# Substitutions in a minibinder against a DUF3861 domain-containing protein

The target was a DUF3861 domain-containing protein, possibly represented here by a single domain. Its site was a largely helical surface where hydrophobic side chains lay among lysines and arginines, with further polar and charged residues supplied by loops.

Target sequence: MPGHRFRITVEALNDRKGDPVDKAPLSFEVENHDDILGIVERIKSREDLNFGEDKSAAFAVGLKLFSEVMIENRKHPVFAPLREAFKEFMVGLKKGPQQ

Starting sequence of the 88-residue minibinder: SLSPAEAARFARIEAKARRIIARIKRLVARLRRLKANGASKAEFMRLKRIIERVMEYLGEVLSQLPLADEYYSTLYEQMNDVDDIENQ

A model of the two together, with the target as the first chain:
Amino acid sequence: MPGHRFRITVEALNDRKGDPVDKAPLSFEVENHDDILGIVERIKSREDLNFGEDKSAAFAVGLKLFSEVMIENRKHPVFAPLREAFKEFMVGLKKGPQQ
Amino acid sequence: SLSPAEAARFARIEAKARRIIARIKRLVARLRRLKANGASKAEFMRLKRIIERVMEYLGEVLSQLPLADEYYSTLYEQMNDVDDIENQ
Repeated sequence: MPGHRFRITVEALNDRKGDPVDKAPLSFEVENHDDILGIVERIKSREDLNFGEDKSAAFAVGLKLFSEVMIENRKHPVFAPLREAFKEFMVGLKKGPQQ
Repeated sequence: SLSPAEAARFARIEAKARRIIARIKRLVARLRRLKANGASKAEFMRLKRIIERVMEYLGEVLSQLPLADEYYSTLYEQMNDVDDIENQ
């Protein structure tokens, strides 16, 4: 199914001690049924979530990347405990606090 | 937050998506009965092609919705069911 294409890059900066990490970044390409950058802006605008700018982006990107894998592999047993809860989560997320 | 007009538009698209899903489920149930009753390969493939066209249309409708993840999940479930029926 054609979708929006993205390159995702993860670059390690510091370890738990605060020391710089010298590792090659991980980079990979994905397709998503959503424009992930548009979803990031949508989540940032949600005053009810109030995660902060970086955490809102992390939440949105993480959600879309995870969800797409689950959608494409919904029968995989690793997702069984989450299947119903995720549907309820998505419905609640879209409804929000309303006002 | 979305304007009232934009929210109404998304609600209409969601309602349409639900109706198309219901149609797909009925067609897949019919495909399952054809297989169980020993229908010819030609009869089976004719219905399968109809289902695939309706599924493509659902994909086009869903592309208009942000965060339509639960609907995409249902679509993939039906696609898997068709594949399972064919390989039985």

The starting binder engaged the site through helix 3 and the loop preceding it. These faced the target's hydrophobic I39, I71 and M90, its basic R42, K64, R74, K75 and K94, and a target loop bearing H33 and D34. None of these binders was made or assayed, and all structures and binding effects are predictions. Each candidate carried one substitution in the binder and was compared with the reference, the best design up to that point.

1. L67->D, in the loop before helix 3, was predicted to impair binding severely. The leucine had rested against target I39, K64, M90 and K94, with backbone hydrogen bonds linking it to D34 and K94. With aspartate, the binder could not be placed reliably on the target. A short, charged side chain probably could not replace leucine against isoleucine, methionine and the aliphatic stems of the lysines, despite the positive charges nearby. The starting design remained the reference.

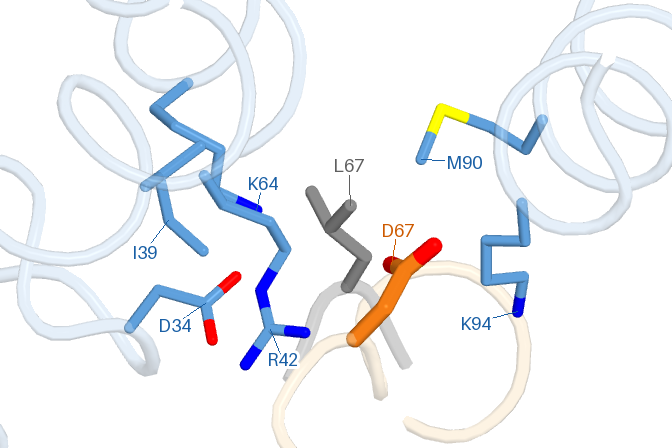
L67->D laid onto the earlier pose, with the old side chain in gray, the new one in orange, and target D34, I39, R42, K64, M90 and K94 in blue. Only one of the repeated predictions is pictured each time, with dashes for its possible hydrogen bonds; only those that persist from model to model count as bonds in the text.

2. D69->W, at the start of helix 3, underperformed by a wide margin in silico and was discarded. The aspartate had formed a salt bridge with target K64 and hydrogen bonds with H33 and S67 while lying against I71 and M90. The tryptophan variant had no dependable binding geometry. Loss of those polar interactions, the bulk of the indole ring, or both could have been responsible.

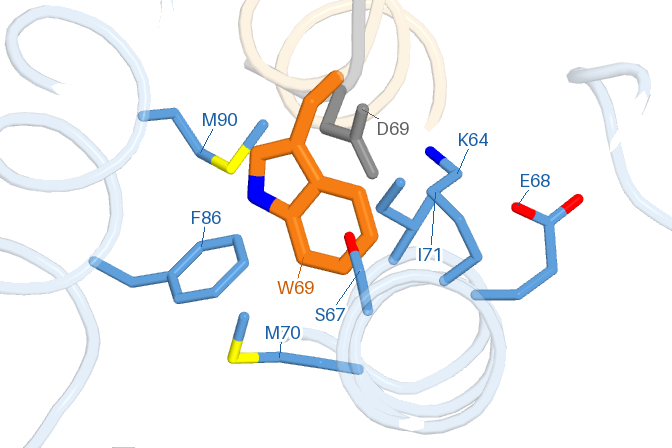
D69->W laid onto the earlier pose, among target residues including K64, S67, I71 and M90.

3. L75->H, in helix 3, left predicted affinity about the same and was not retained. The leucine had only grazed target M1, and the histidine made no lasting contact, so there seemed to be little to lose here.

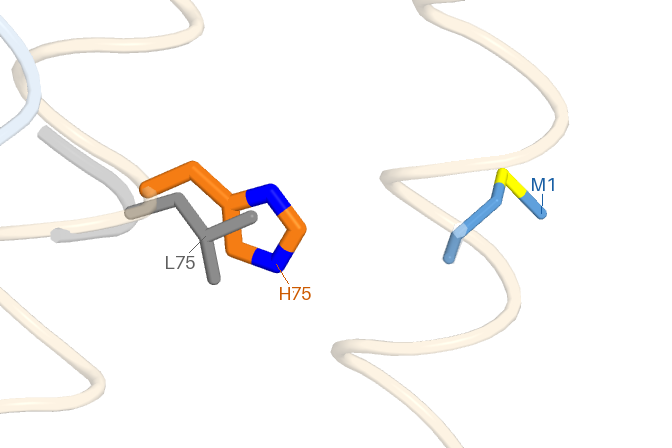
L75->H, shown with target M1.

4. L75->A also performed on a par with the reference in silico and was set aside. Alanine gave up the faint contact with target M1 and found no steady replacement. Tolerance of both a polar ring and a methyl group suggested that this side chain contributed little to the interface.

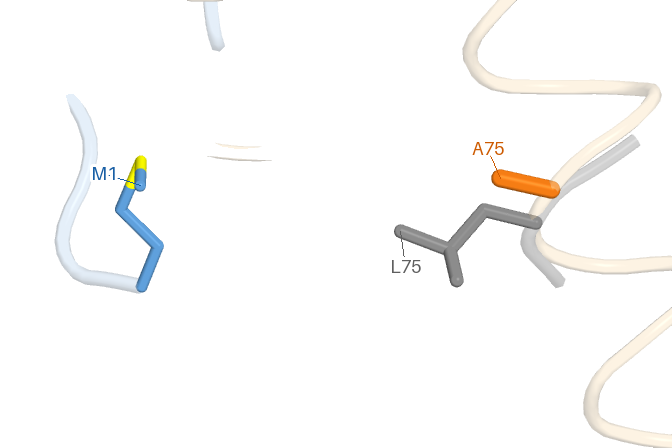
L75->A, shown with target M1.

5. D69->L made the binder far less likely to bind, by the model, and was rejected. No reliable arrangement of the complex emerged. Leucine is much closer to aspartate in size than tryptophan is, and might have suited target I71 and M90, but its side chain cannot pair with K64 or hydrogen-bond to H33 and S67. Together, the two substitutions pointed to a need for the carboxylate's polar interactions, even with the target's acidic D34 and E68 close by.

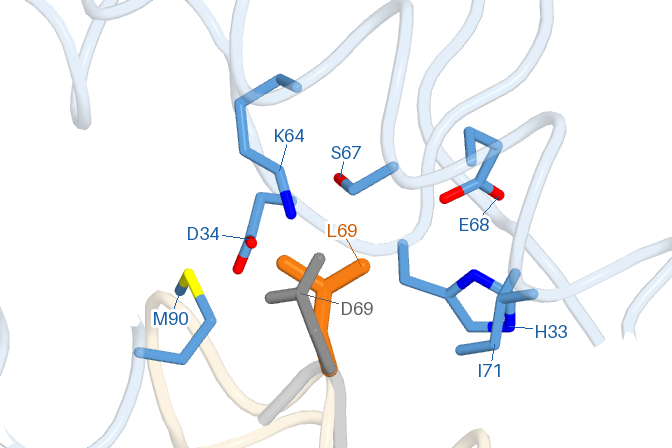
D69->L among target H33, D34, K64, S67, E68, I71 and M90.

6. N80->D, farther along helix 3, outperformed the reference in silico. Where asparagine had merely brushed target K75, aspartate lay against it and formed a salt bridge with R74. A negative charge plausibly complemented this basic target loop. Neighboring contacts shifted too: binder T74 gained a hydrogen bond to target K87, binder Y76 met target R74, and binder E77 lost its salt bridge to R74 and came near the target's like-charged E84. This candidate became the reference.

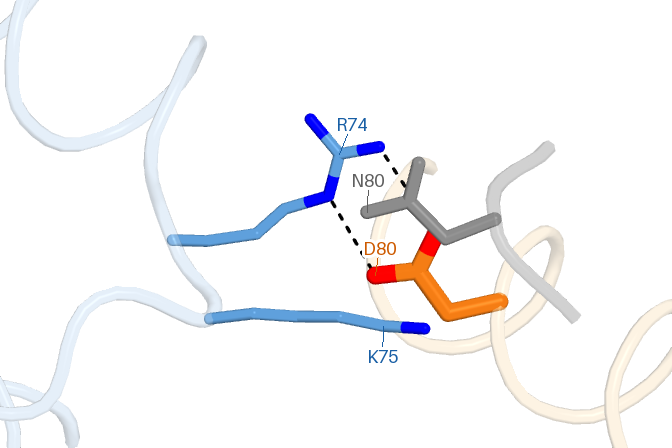
N80->D beside target R74 and K75.

7. Y76->E, in helix 3, produced no clear change in predicted binding. The tyrosine had leaned on target I71 and R74. Glutamate lost I71 but stayed against R74, adding a salt bridge and a backbone hydrogen bond to it. The polar gains may have offset the lost hydrophobic contact. Tyrosine was kept.

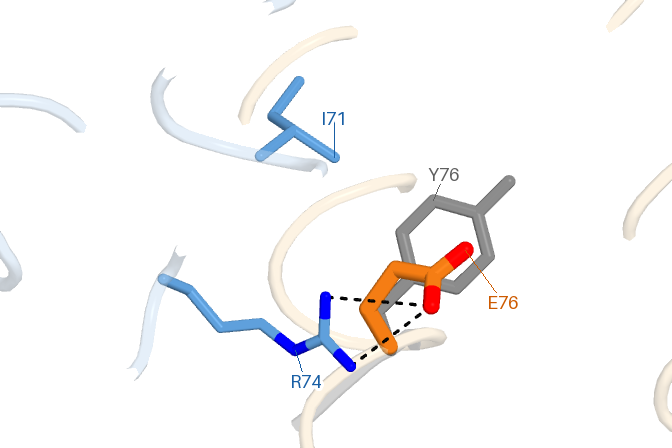
Y76->E beside target I71 and R74.

8. With E77->M, at the next helix position, computed affinity was essentially unchanged, and the substitution was not adopted. In the reference, the glutamate paired with target K87 but also sat near the acidic E84. Methionine lay against target R74 instead, and the hydrogen bond from binder T74 to target K87 disappeared. Removing attraction and repulsion together, while adding some packing, may have left little net effect.

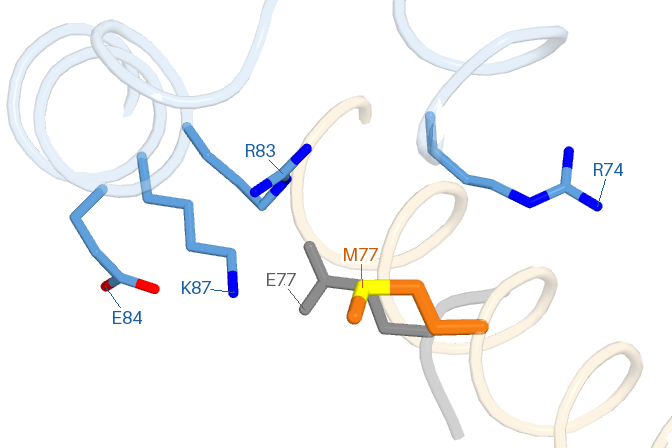
E77->M with target R74, R83, E84 and K87.

9. F10->D, in helix 1, was predicted neither to improve nor to impair binding. A glancing contact between phenylalanine and target R42 became a salt bridge. An ion pair at the edge of an interface often gains little over leaving both charges in water, which might explain the result. The reference kept F10.

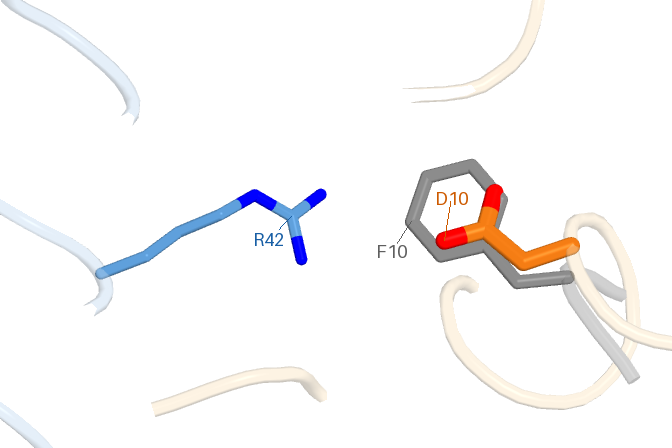
F10->D beside target R42.

10. E70->D, early in helix 3, roughly matched the reference in silico and was not carried forward. The shorter acid preserved the salt bridge to target K94 and the contacts with K87 and M90, but no longer reached V91. The extra methylene group of glutamate therefore appeared dispensable.

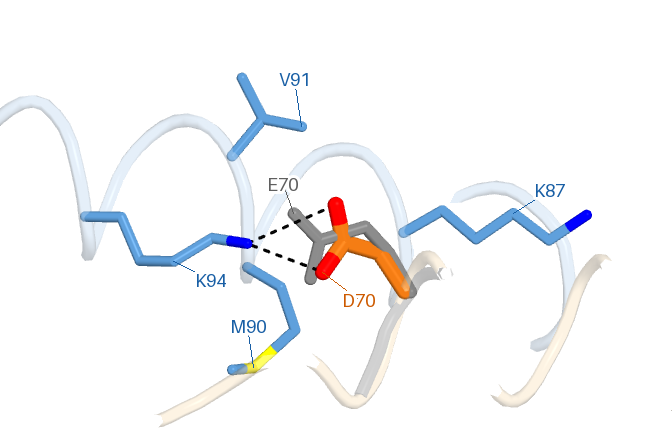
E70->D with target K87, M90, V91 and K94.

11. Predicted affinity was lower after L65->H, in the loop before helix 3, so leucine stayed. It had made only marginal contact with target D34, whereas histidine settled against K94. These contacts did not explain the decline. One possibility is that leucine helped to shape the loop that presented binder L67.

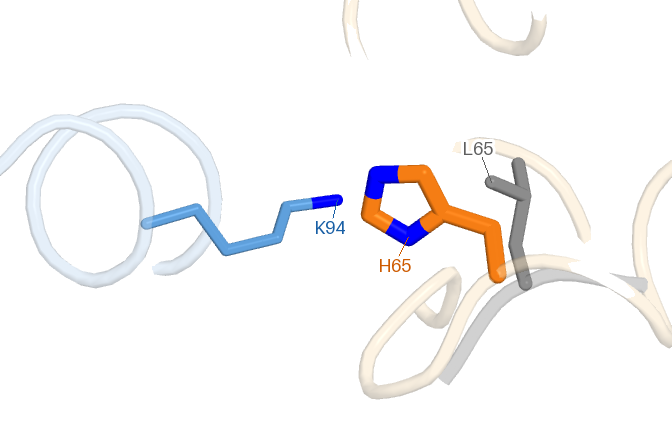
L65->H beside target K94.

12. S73->M, in helix 3, was predicted to improve binding. Serine had scarcely reached target I71 and K87, while methionine nestled among M70, I71, R83, F86 and K87. Binder D69 also gained close contact with target S67. The long, flexible, nonpolar side chain probably filled a largely hydrophobic space that serine had left open. The new reference carried N80->D + S73->M.

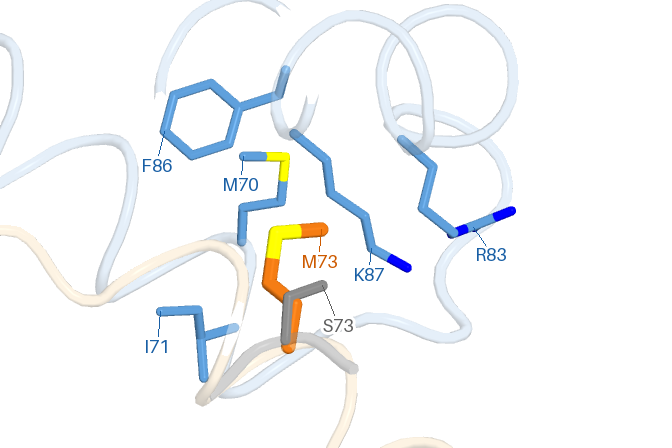
S73->M among target M70, I71, R83, F86 and K87.

13. A68->K, in the loop just before helix 3, sharply lowered predicted affinity and was dropped. Alanine had only skimmed target K94. Lysine met target H33 and formed a salt bridge with D34, but the backbone hydrogen bond between binder L67 and target D34 was lost. The new ion pair may have come at the cost of unseating the loop, a poor exchange between positions as sensitive as L67 and D69.

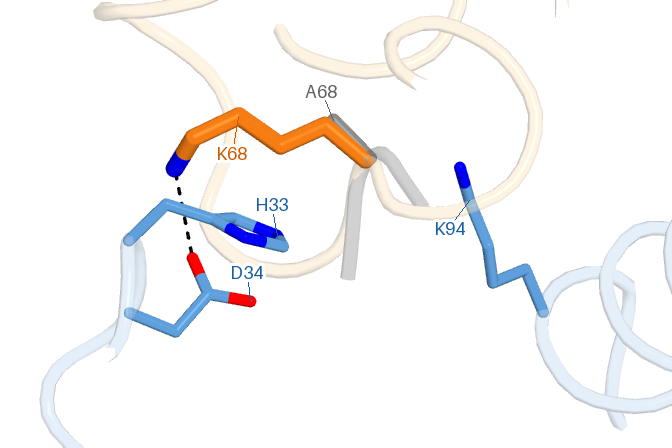
A68->K with target H33, D34 and K94.

14. D80->N, which restored the original helix 3 residue, underperformed in silico. Asparagine still touched target R74 and K75 but could not form the salt bridge to R74. Elsewhere, binder D69 and Y72 gained contact with target I71, and D69 lost its packing against S67 and F86. Because asparagine and aspartate have nearly the same shape, the reversal supported charge as the useful feature, also with binder M73 present. D80 was retained.

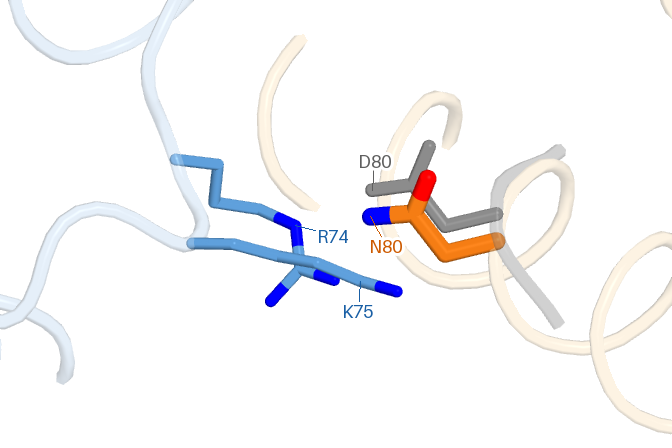
D80->N beside target R74 and K75.

15. Y72->L, in helix 3, left the binder about as likely to bind, by the model. Both side chains rested on target H33, suggesting that this contact did not require an aromatic ring. Binder D69 gained a hydrogen bond to target H33 and traded its packing against S67 for I71. The reference was unchanged.

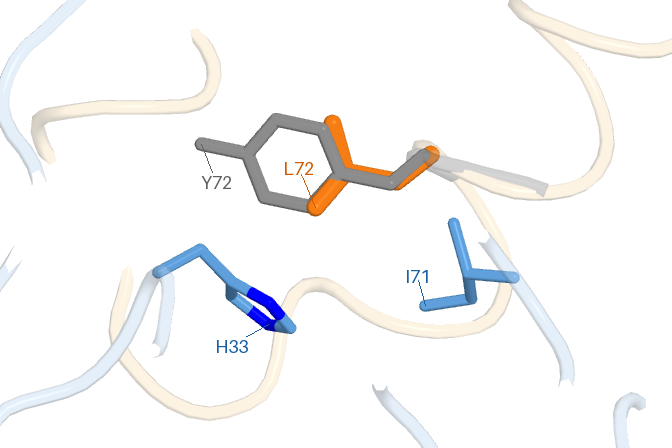
Y72->L beside target H33 and I71.

16. S1->H, at the binder's amino terminus, had no appreciable effect on computed binding and was not kept. Serine had lightly brushed target S45, and histidine made similarly faint contact with S45, R46 and E47. The chain end was probably too loosely engaged to matter.

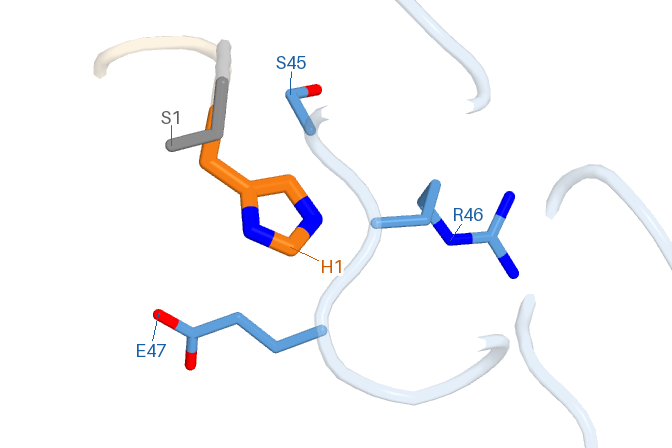
S1->H near target S45, R46 and E47.

17. E70->F came out about level with the reference in silico and was not adopted. Phenylalanine kept the contact with target K87 but lost M90 and the salt bridge to K94. Binder M73 exchanged target F86 and K87 for R74, binder E77 gained a salt bridge to target R83, and binder D69 met target I71. Either the ion pair with K94 contributed little, or these rearrangements compensated for it.

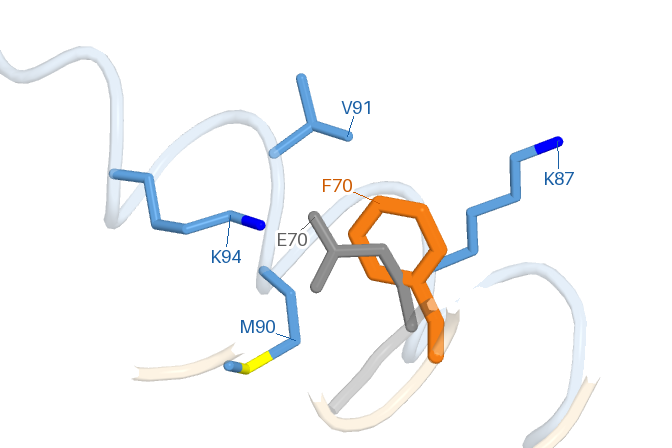
E70->F with target K87, M90, V91 and K94.

18. E70->R was predicted to impair binding, and glutamate remained. Arginine lay against target K87 and V91, without the M90 contact or the salt bridge to K94. Binder D69 also lost packing against target S67 and F86, while binder Y72 gained target I71. Since phenylalanine had given up the same salt bridge without penalty, the likelier cause was a positive charge placed near target K87 and K94.

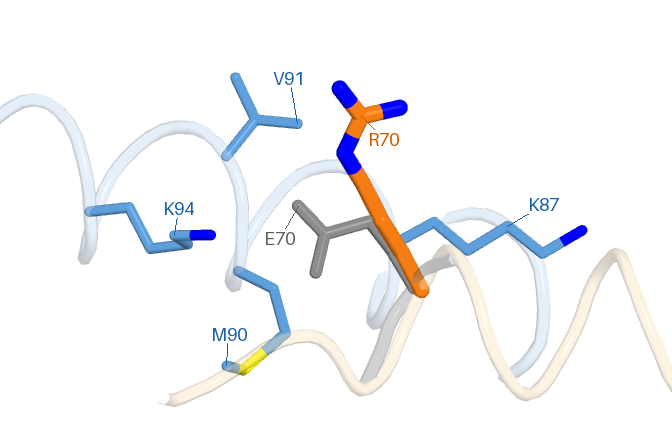
E70->R with target K87, M90, V91 and K94.

19. K25->R, in helix 1, made no evident difference to predicted affinity and was not retained. Neither residue had a persistent contact with the target, and the exchange preserved the charge.

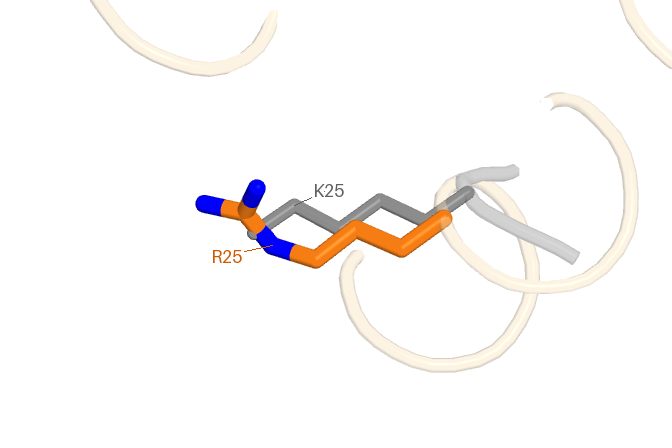
K25->R, with no target residue close enough to be drawn.

The best design overall was candidate 12, carrying N80->D + S73->M. It far outperformed the starting design in silico, although its interface was predicted with only moderate confidence.

Final sequence: SLSPAEAARFARIEAKARRIIARIKRLVARLRRLKANGASKAEFMRLKRIIERVMEYLGEVLSQLPLADEYYMTLYEQMDDVDDIENQ

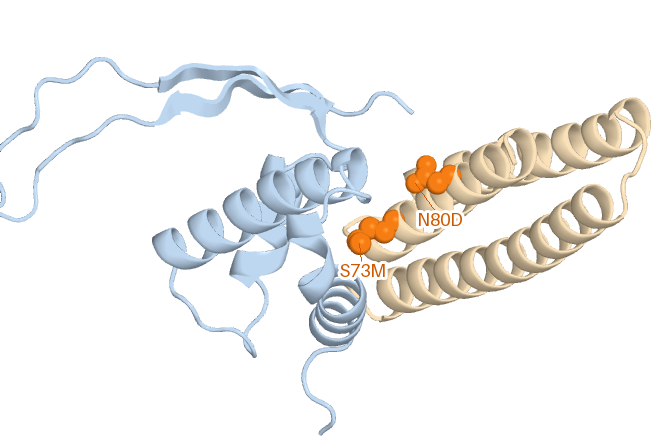
The whole final complex, with the target in pale blue, the binder in pale orange, and the substituted side chains M73 and D80 as orange spheres.

Taken together, the predictions favored a binder anchored where the loop entered helix 3. At binder position 67 they favored hydrophobic leucine against target I39 and M90, with backbone hydrogen bonds to D34 and K94. At position 69 they favored aspartate, paired with target K64 and hydrogen-bonded to S67. Farther along the helix, they preferred a long nonpolar side chain at position 73, reaching target M70, I71 and F86, and an acid at position 80, facing target R74 and K75.

Binder positions 70, 72, 76 and 77 contacted the target but each accepted at least one alternative, and peripheral positions 1, 10, 25 and 75 were indifferent to the substitutions tried. In the final model, binder P66 rested on target R42, and binder E14 and D84 formed salt bridges with target K94 and K75, respectively, although these positions were never varied. The predictions argued against aspartate at binder position 67, hydrophobic replacements at 69, histidine at 65, lysine at 68, arginine at 70 and loss of the charge at 80. A new salt bridge alone was no assurance of higher predicted affinity, and the favored design added charge pairing and hydrophobic packing while keeping the loop's hold on the target intact.